# A minibinder interface with a YraN family protein

The target was a YraN family protein from Leucobacter.

Target sequence: MAHNIARDKDSAKPRSLPYAGTVARTKKVARRAQTIGVQGEAIACRYLESLGYNIVERNWRVNAGEIDIIAMQERTAVAVEVKTRSGTGYGPPLEAITYLKALRLRRLLAQWLRTHPERWHSCRVDGIGITLRGNQPPKIEHVEGIS

Starting binder sequence: MKELIEAMKELYERMKEVAERLGDKELAKAAEMVKEAYEILEEFGKGDEEMYRLGMRIYELLKAHLEEVIRRN

Folding the sequences together gives this model.
């Protein structure tokens, strides 16, 4: 399973060697953050597949934004946002930020549907929260239909 | 939907006015969230009911937020 995701887009050329100094430390921090996100997304994909979803896109990007996962549940196209939960700051209510993100994703999913003519009957936006817990299995929280 | 969009435009203008008067950067960010939301809703026009519900939730939450900011100041 883990080896299925090893097909790196950059596999046509060797990865750069680590650099020393401040630049190397900055890149190491960014690389660790990217690796954690890749782990969470891979976990979400395996979870969705175990429920019978078919994964059709990962990290689909356009100028207007990105959808982490697009999956099919029967004839429903589902845009899935994979995230870790964070605490509330001293700003707008967290719920409003979440609803705005869902609105953006619904707009992006509509764009994807127009460029992939298909037998869709409906579409949905989901959230999946992944918590990595060291030696324990990851905690998975799935919210179907953010709205 | 048209009525919601007009309400959101009014909320946006009110939030910007209050944010500027109070120097409240977070309220200014919230105002921009309202603006982005109604611009997306304008793009679709007619009636994806889920988008309407999302817009209504954003409106209700941020209107309440503005009212709380005003009450405290």
């Amino acid at each position: 399973m883990a080896h299925n995701i090893a097909r790196d887009k950059d596999s046509a050329k060797p990865r750069s060697l680590p650099y020393a100094g401040t630049v190397a430390r900055t890149k190491k921090v960014a690389r660790r953050a990217q690796t954690i996100g890749v782990q969470g997304e891979a976990i979400a994909c395996r979870y969705l597949e175990s429920l019978g979803y078919n994964i059709v896109e990962r990290n689909w990007r356009v100028n207007a934004g990105e959808i982490d996962i697009i999956a099919m549940q029967e004839r429903t196209a589902v845009a899935v946002e994979v995230k870790t939960r964070s605490g509330t700051g001293y700003g707008p209510p967290l719920e409003a930020i979440t609803y705005l993100k869902a609105l953006r994703l619904r707009r992006l999913l509509a764009q994807w549907l127009r460029t992939h003519p298909e037998r869709w009957h409906s579409c949905r936006v989901d959230g999946i929260g992944i918590t990595l817990r060291g030696n324990q299995p990851p905690k998975i929280e799935h919210v179907e239909g953010i709205s | 939907m048209k009525e919601l969009i007009e309400a959101m435009k009014e909320l946006y203008e009110r939030m910007k006015e209050v944010a500027e008067r109070l120097g409240d950067k977070e309220l200014a960010k919230a105002a921009e969230m309202v603006k982005e939301a109604y611009e997306i809703l304008e793009e679709f026009g007619k009636g994806d009911e889920e988008m309407y519900r999302l817009g209504m939730r954003i409106y209700e939450l941020l209107k309440a937020h503005l009212e709380e900011v005003i009450r405290r100041n």

All structures here were modeled, and every effect on binding should be read as a prediction drawn from them, not a measurement.

## The target's arginine-bearing helix

Design 1 introduced E26L+F44M into the binder's second helix, where Glu26 had rested against the target's Gly91, and Phe44 against its Arg107 and Ala110. The pair was predicted to be deleterious, so the starting sequence remained the incumbent, the best design so far. Leu26 found no steady partner, while Met44 kept Arg107 but lost Ala110. A flexible methionine may cover this patch less well than a ring, although either replacement could have been responsible.

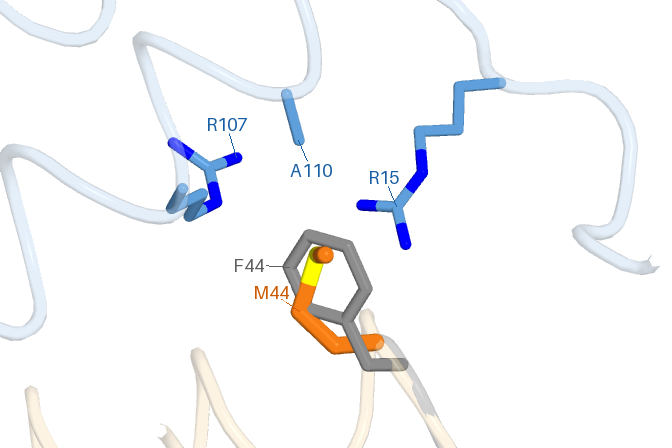
F44M is shown with target residues Arg15, Arg107 and Ala110; close-ups have the old side chain in gray, the new one in orange and target residues in blue. Only one of the repeated predictions is pictured each time, with dashes for its possible hydrogen bonds; the text counts only contacts that most of the models share.

Design 2 carried E36D+I40A+E50Y. The binder's Glu36 had touched the target's Leu100 and formed a salt bridge, a pairing of opposite charges, with Arg104. Ile40 had lain against target Leu103, Arg104 and Arg107, and Glu50 against Arg106. The calculation strongly disfavored the combination and gave no reliable placement of the binder. Aspartate keeps the charge but shortens the reach, alanine removes hydrophobic surface, and tyrosine adds bulk; any of these might have mattered.

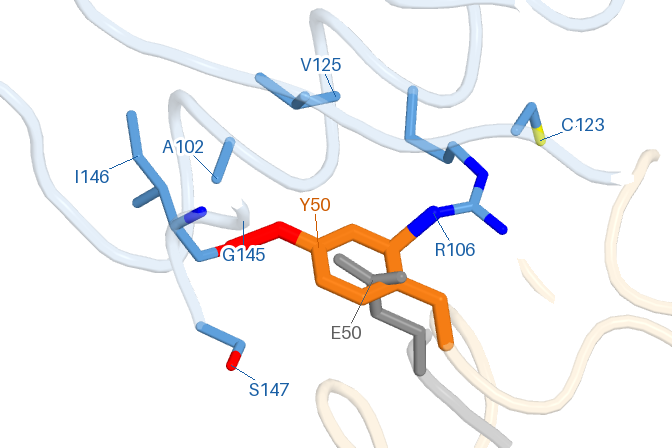
E50Y is shown among target residues including Arg106, Val125 and Ile146.

Design 3 altered the binder's third helix with E50Q+I58V. Glu50 had leaned on the target's Arg106, and Ile58 on its Tyr99 and Leu100. This design was predicted to be beneficial and became the incumbent. Val58 retained both partners, while Gln50 only grazed the target's Arg124. These contacts did not explain the gain, and neither replacement could be credited alone.

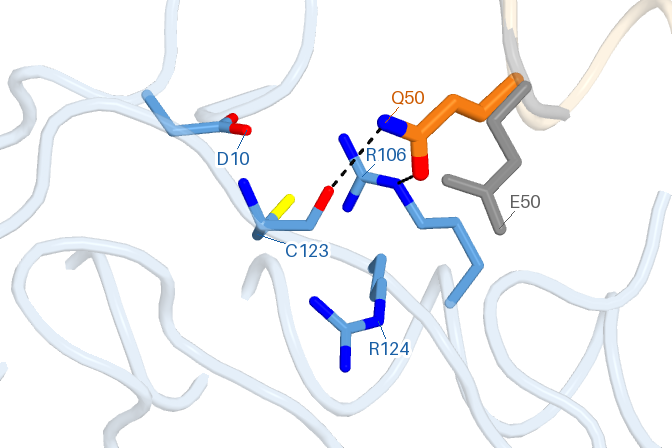
E50Q is shown near target residues Asp10, Arg106, Cys123 and Arg124.

## Around the target's Leu100 and Arg104

Design 4 applied E36R+D48F to the new incumbent. The binder's Glu36 had contacted target Leu100 and paired with Arg104, while Asp48, in a binder loop, had formed a salt bridge with target Arg106. The replacements were predicted to be highly deleterious, and no convincing complex emerged. Both removed an acid facing a target arginine, and one put a positive charge in its place, so poorer charge matching was a plausible cause.

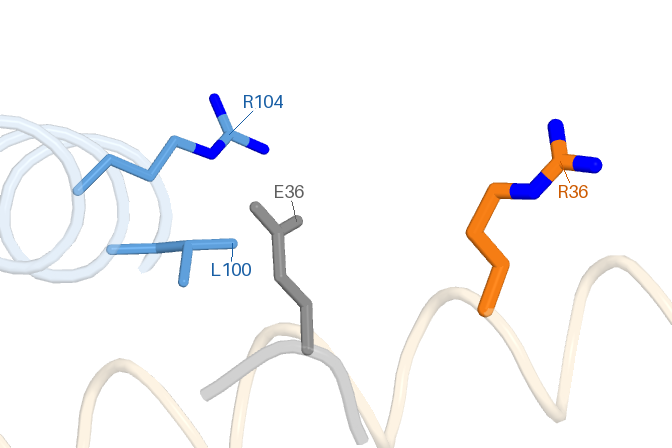
E36R is shown beside the target's Leu100 and Arg104.

In design 5, E36W+R57M replaced the same glutamate, the partner of target Leu100 and Arg104, along with the binder's Arg57, which had lain against target Tyr99 and Ser147. The calculation disfavored it by a wide margin. Trp36 merely brushed Leu100, and Met57 kept only Tyr99. The binder's Ala30 and Met33 gained contact with target Pro92, and His65 with Pro93, but these additions apparently could not offset losses that included the salt bridge.

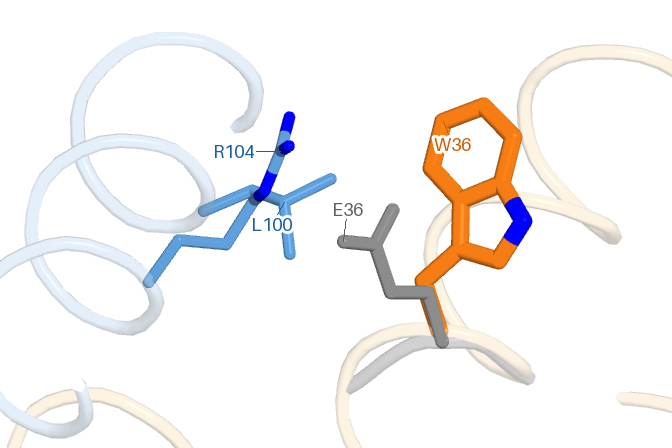
E36W is shown with target residues Leu100 and Arg104.

## The target's Tyr99 and C-terminal loop

Design 6 combined E36T+L54A+L62G. Binder Glu36 had engaged the target's Leu100 and Arg104, and Leu62 its Ala96. Leu54 had nestled among target Tyr99, Ala102 and Leu103 in the helix and Ile146 and Ser147 in the terminal loop. The predicted effect was severely deleterious, with the binder's position left uncertain. The replacements removed a charge and much hydrophobic surface at once, and glycine also tends to destabilize helices, so the cause could not be narrowed down.

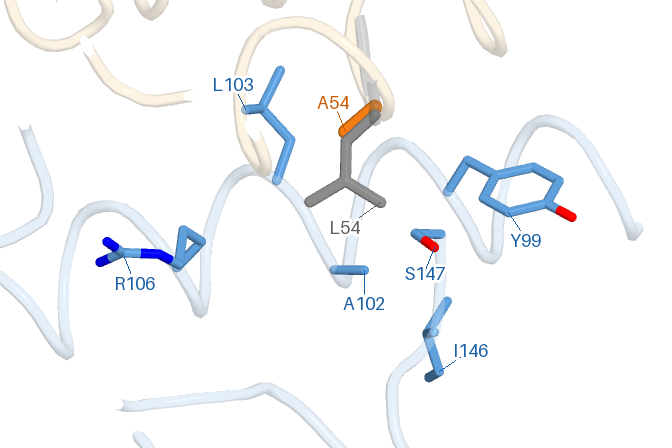
L54A is shown among target residues including Tyr99, Leu103 and Ile146.

Design 7 brought in L22N+R53K+R57K. The binder's Leu22, in its first helix, had no regular target partner; Arg53 had skimmed target Ser147, and Arg57 had touched both Tyr99 and Ser147. The set was disfavored by the calculation. Asn22 and Lys53 made no lasting target contact, and Lys57 retained only Tyr99. Lysine preserves charge but lacks arginine's flat, hydrogen-bonding guanidinium group, which may have mattered here. Asn22 might also have disturbed the binder's own fold.

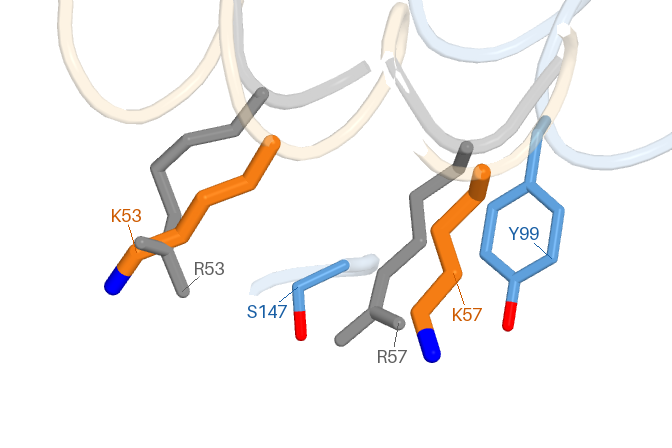
R57K and R53K are shown beside the target's Tyr99 and Ser147.

Design 8 tested M33E+L54I. Binder Met33 had covered the target's Ala96, Ile97 and Leu100, while Leu54 had sat among Tyr99, Ala102, Leu103, Ile146 and Ser147. The calculation favored this pair, making it the incumbent. The binder shifted on the target: Glu33 touched only Leu100, and Ile54 kept the leucine's partners except Ala102. Binder Glu43 gained packing against target Arg107, while Val58 lost target Leu100. An extra acid near an arginine-rich helix may have helped, as may isoleucine's different branching, but their effects were not separated.

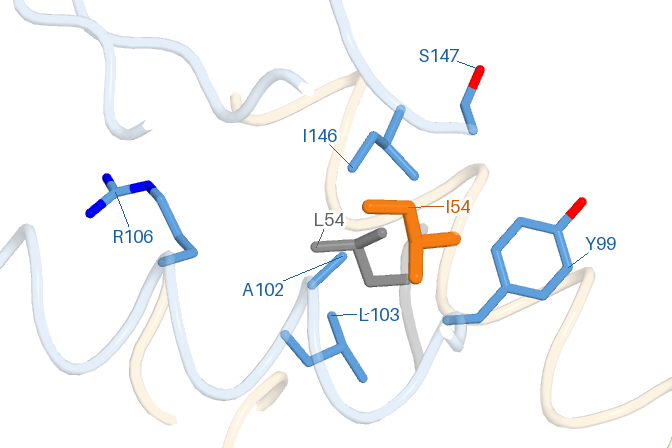
L54I is shown among target residues including Tyr99, Ala102, Leu103 and Ile146.

## Around the target's Arg106 and Arg107

Design 9 made the replacements E43L+F44Y+R57A. In the incumbent, binder Glu43 had formed a salt bridge with target Arg107, Phe44 now rested on Arg106, and Arg57 lay against Tyr99. The trio was predicted to be strongly deleterious, and the model could not dock it with confidence. Losing both a charge pair and the long side chain against Tyr99 could account for this, leaving the tyrosine's own effect unknown.

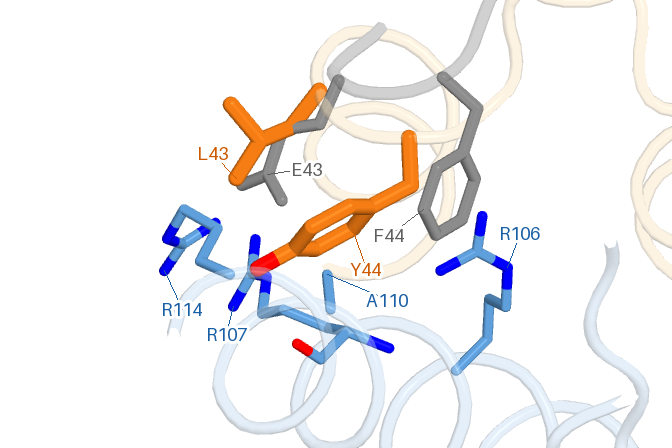
F44Y and E43L are shown with target residues Arg106, Arg107, Ala110 and Arg114.

Design 10 used F44Y+R57K, conservative replacements of the binder residues that had touched target Arg106 and Tyr99, respectively. It was heavily disfavored by the calculation, again without a dependable binding geometry. Lys57 had also appeared in design 7, hinting that arginine's shape mattered beyond its charge, though the added hydroxyl at position 44 could equally have contributed.

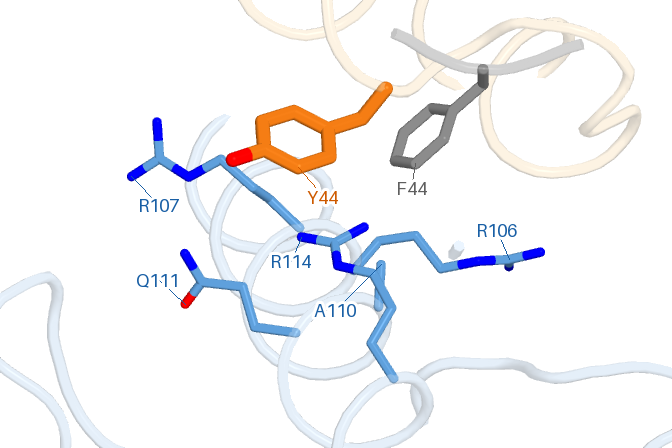
F44Y is shown with target residues Arg106, Arg107, Ala110, Gln111 and Arg114.

Design 11 paired F44Y+V58I, where binder Phe44 had contacted the target's Arg106 and Val58 its Tyr99. The prediction was a large deleterious effect. The binder moved, bringing Tyr44 against target Arg107, Gln111 and Arg114, while Ile58 stayed on Tyr99. Binder Gln50 gave up a hydrogen bond to the target's Val125 backbone for one to Arg106, Ile54 gained target Ala102, and Glu43 lost its salt bridge to Arg107. The added bulk may have encouraged a less suitable seating.

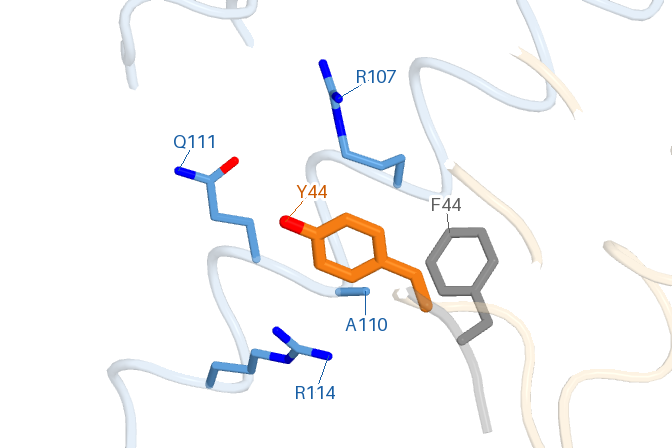
F44Y is shown near target residues Arg107, Ala110, Gln111 and Arg114.

Design 12 consisted of F44Y+M51F+R57K. The binder's Phe44 had touched target Arg106, Met51 both Leu103 and Arg106, and Arg57 Tyr99. This too was predicted to be very deleterious and yielded no trustworthy complex. A rigid ring at position 51 might have crowded the interface, but design 10 had fared badly without it, so the result said little about Phe51 itself.

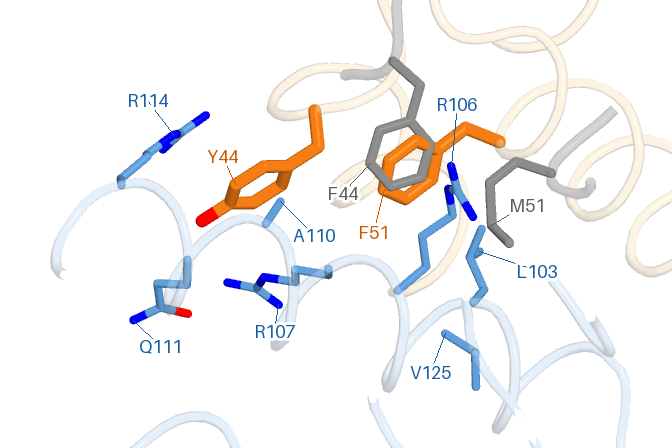
M51F and F44Y are shown with target residues including Leu103, Arg106 and Arg107.

## The target's strand at Val125 and the neighboring helix

Design 13 introduced I40V+Q50F. Binder Ile40 had lain against the target's Leu103, Arg104 and Arg107. Gln50 had hydrogen-bonded to the backbone of target Val125 and Ile146 and fitted against Val125 and Gly145. The calculation disfavored the pair sharply and left its placement unresolved. Phenylalanine's side chain cannot make those hydrogen bonds, and valine offers less surface than isoleucine. Design 2 had likewise combined a smaller residue at 40 with a ring at 50, so the two explanations remained entangled.

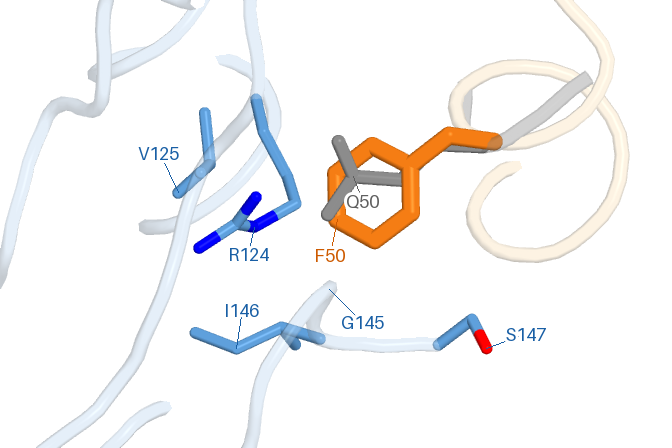
Q50F is shown with target residues Arg124, Val125, Gly145, Ile146 and Ser147.

Design 14 carried F44Y+M51L+H65K. The binder's Phe44 had rested on target Arg106, and Met51 on Leu103 and Arg106, while His65 had no steady target contact. The combination was predicted to be beneficial and took over as the incumbent. Tyr44 spread across target Arg106, Arg107 and Ala110, Leu51 touched only Arg106, and Lys65 remained unengaged. Binder Glu36 gained packing on target Arg104 and Arg53 on Ser147, whereas Ile40 lost Arg104 and Glu43 lost Arg107, salt bridge included.

Tyr44 had appeared in designs 9 to 12, all disfavored, so its value probably depended on its surroundings. Leu51 may have let the ring settle against the target's arginines, but no design isolated that effect.

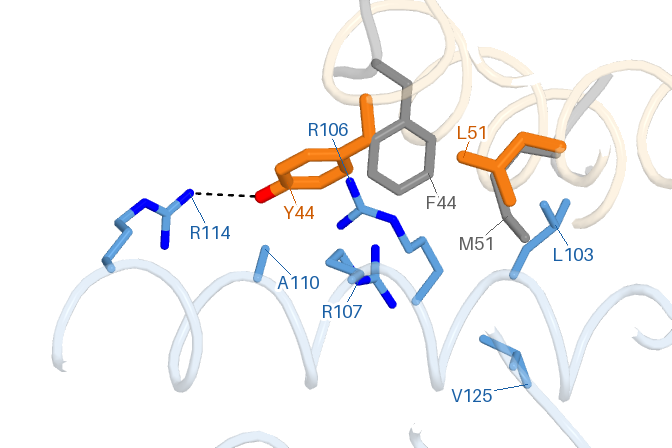
F44Y and M51L are shown with target residues including Leu103, Arg106, Arg107 and Ala110.

## The target's helix from Tyr99 to Ala110

Design 15 applied E33G+E36Q to this incumbent. Binder Glu33 had touched target Leu100, while Glu36 had packed against Leu100 and Arg104 and formed salt bridges with Arg104 and Arg107. The calculation disfavored the pair. Gly33 scarcely reached Leu100; Gln36 still touched and hydrogen-bonded to Arg104, but the salt bridges were gone. Since glutamine nearly matches glutamate in shape, lost charge was a likely contributor, alongside the missing side chain at 33.

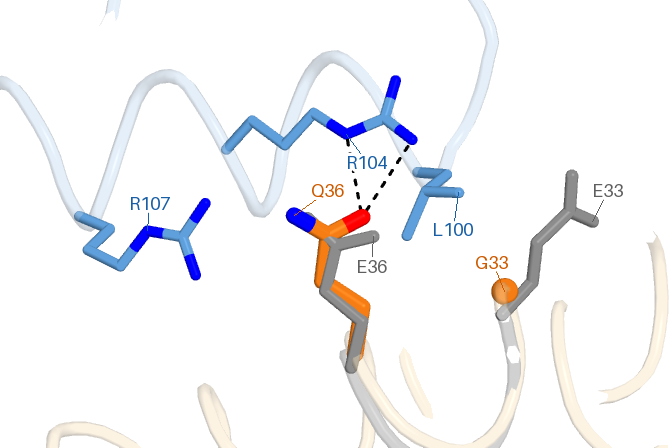
E36Q and E33G are shown with the target's Leu100, Arg104 and Arg107.

In design 16, E33R+R57K replaced binder Glu33, the neighbor of target Leu100, and Arg57, which had both lain against and hydrogen-bonded to target Tyr99. The predicted effect was deleterious. Arg33 kept Leu100, and Lys57 touched Tyr99 and Ser147 but made no hydrogen bond to Tyr99. That loss, or a new positive charge near the target's arginines, could have outweighed the preserved packing.

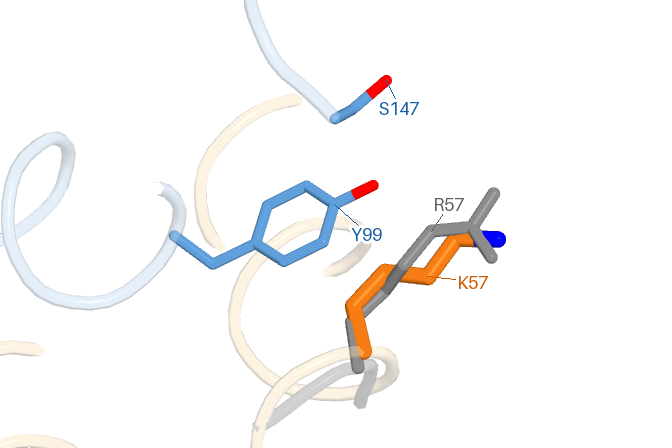
R57K is shown beside target residues Tyr99 and Ser147.

Design 17 tested E33A+Y44Q. The binder's Glu33 had contacted target Leu100, and Tyr44 had covered Arg106, Arg107 and Ala110. These replacements were disfavored by the calculation. Both new side chains only skimmed the old partners. Binder Glu43 regained its salt bridge to target Arg107 as Glu36 lost its own, and Gln50 picked up a hydrogen bond to Arg106 and contact with Arg124. The new polar contacts apparently did not compensate for the thinner packing and lost acid.

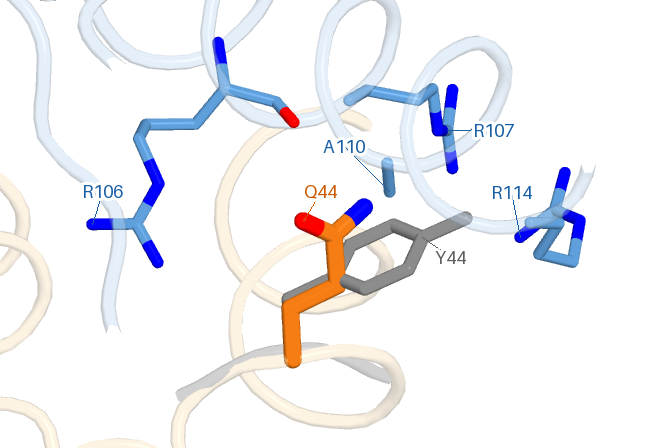
Y44Q is shown with target residues Arg106, Arg107, Ala110 and Arg114.

## The whole interface

Design 14 was the best overall, strongly favored over the starting binder and with a confidently predicted interface. It carried M33E+F44Y+E50Q+M51L+L54I+I58V+H65K, accumulated from designs 3, 8 and 14.

Final binder sequence: MKELIEAMKELYERMKEVAERLGDKELAKAAEEVKEAYEILEEYGKGDEQLYRIGMRVYELLKAKLEEVIRRN

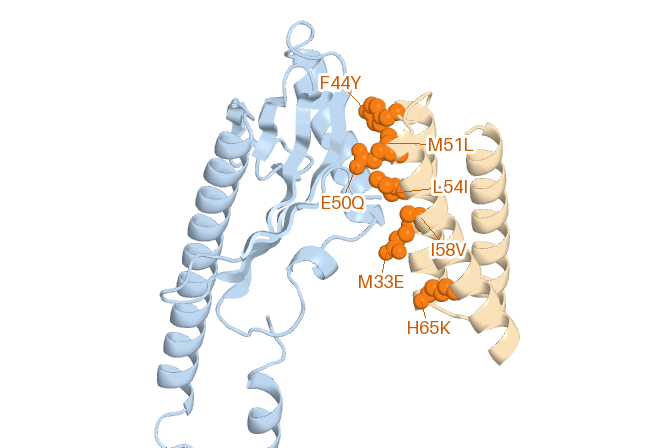
The final complex is shown with the target in pale blue, the binder in pale orange and side chains that differ from the start as orange spheres.

Because replacements always came in groups, the preferences at individual positions remained inferences. On the binder's second helix, the predictions favored acids facing the target's arginine-rich helix: Glu36 paired with target Arg104 and Arg107, and Glu33 nearby against Leu100. They also favored Ile40 over target Leu103 and Arg107, and a ring at 44 across Arg106, Arg107 and Ala110, with tyrosine favored only in the company of Leu51 and Lys65.

On the third helix, the predictions favored Gln50, whose amide bonded to the target backbone at Val125 and Ile146, and Leu51 against target Arg106. A branched hydrophobic residue at 54 joined target Tyr99 and Leu103 to Ile146 and Ser147, with binder Arg53 also touching Ser147. The target's Tyr99 was held by a hydrogen bond from Arg57 and by packing from Val58 and Leu61.

The calculations disfavored every design that replaced binder Glu36 or Arg57, even conservatively, shrank Ile40, or put alanine at 54, a ring at 50 or a nonaromatic residue at 44. Those changes, along with glycine, alanine or arginine in place of Glu33, were the ones the predictions suggested avoiding.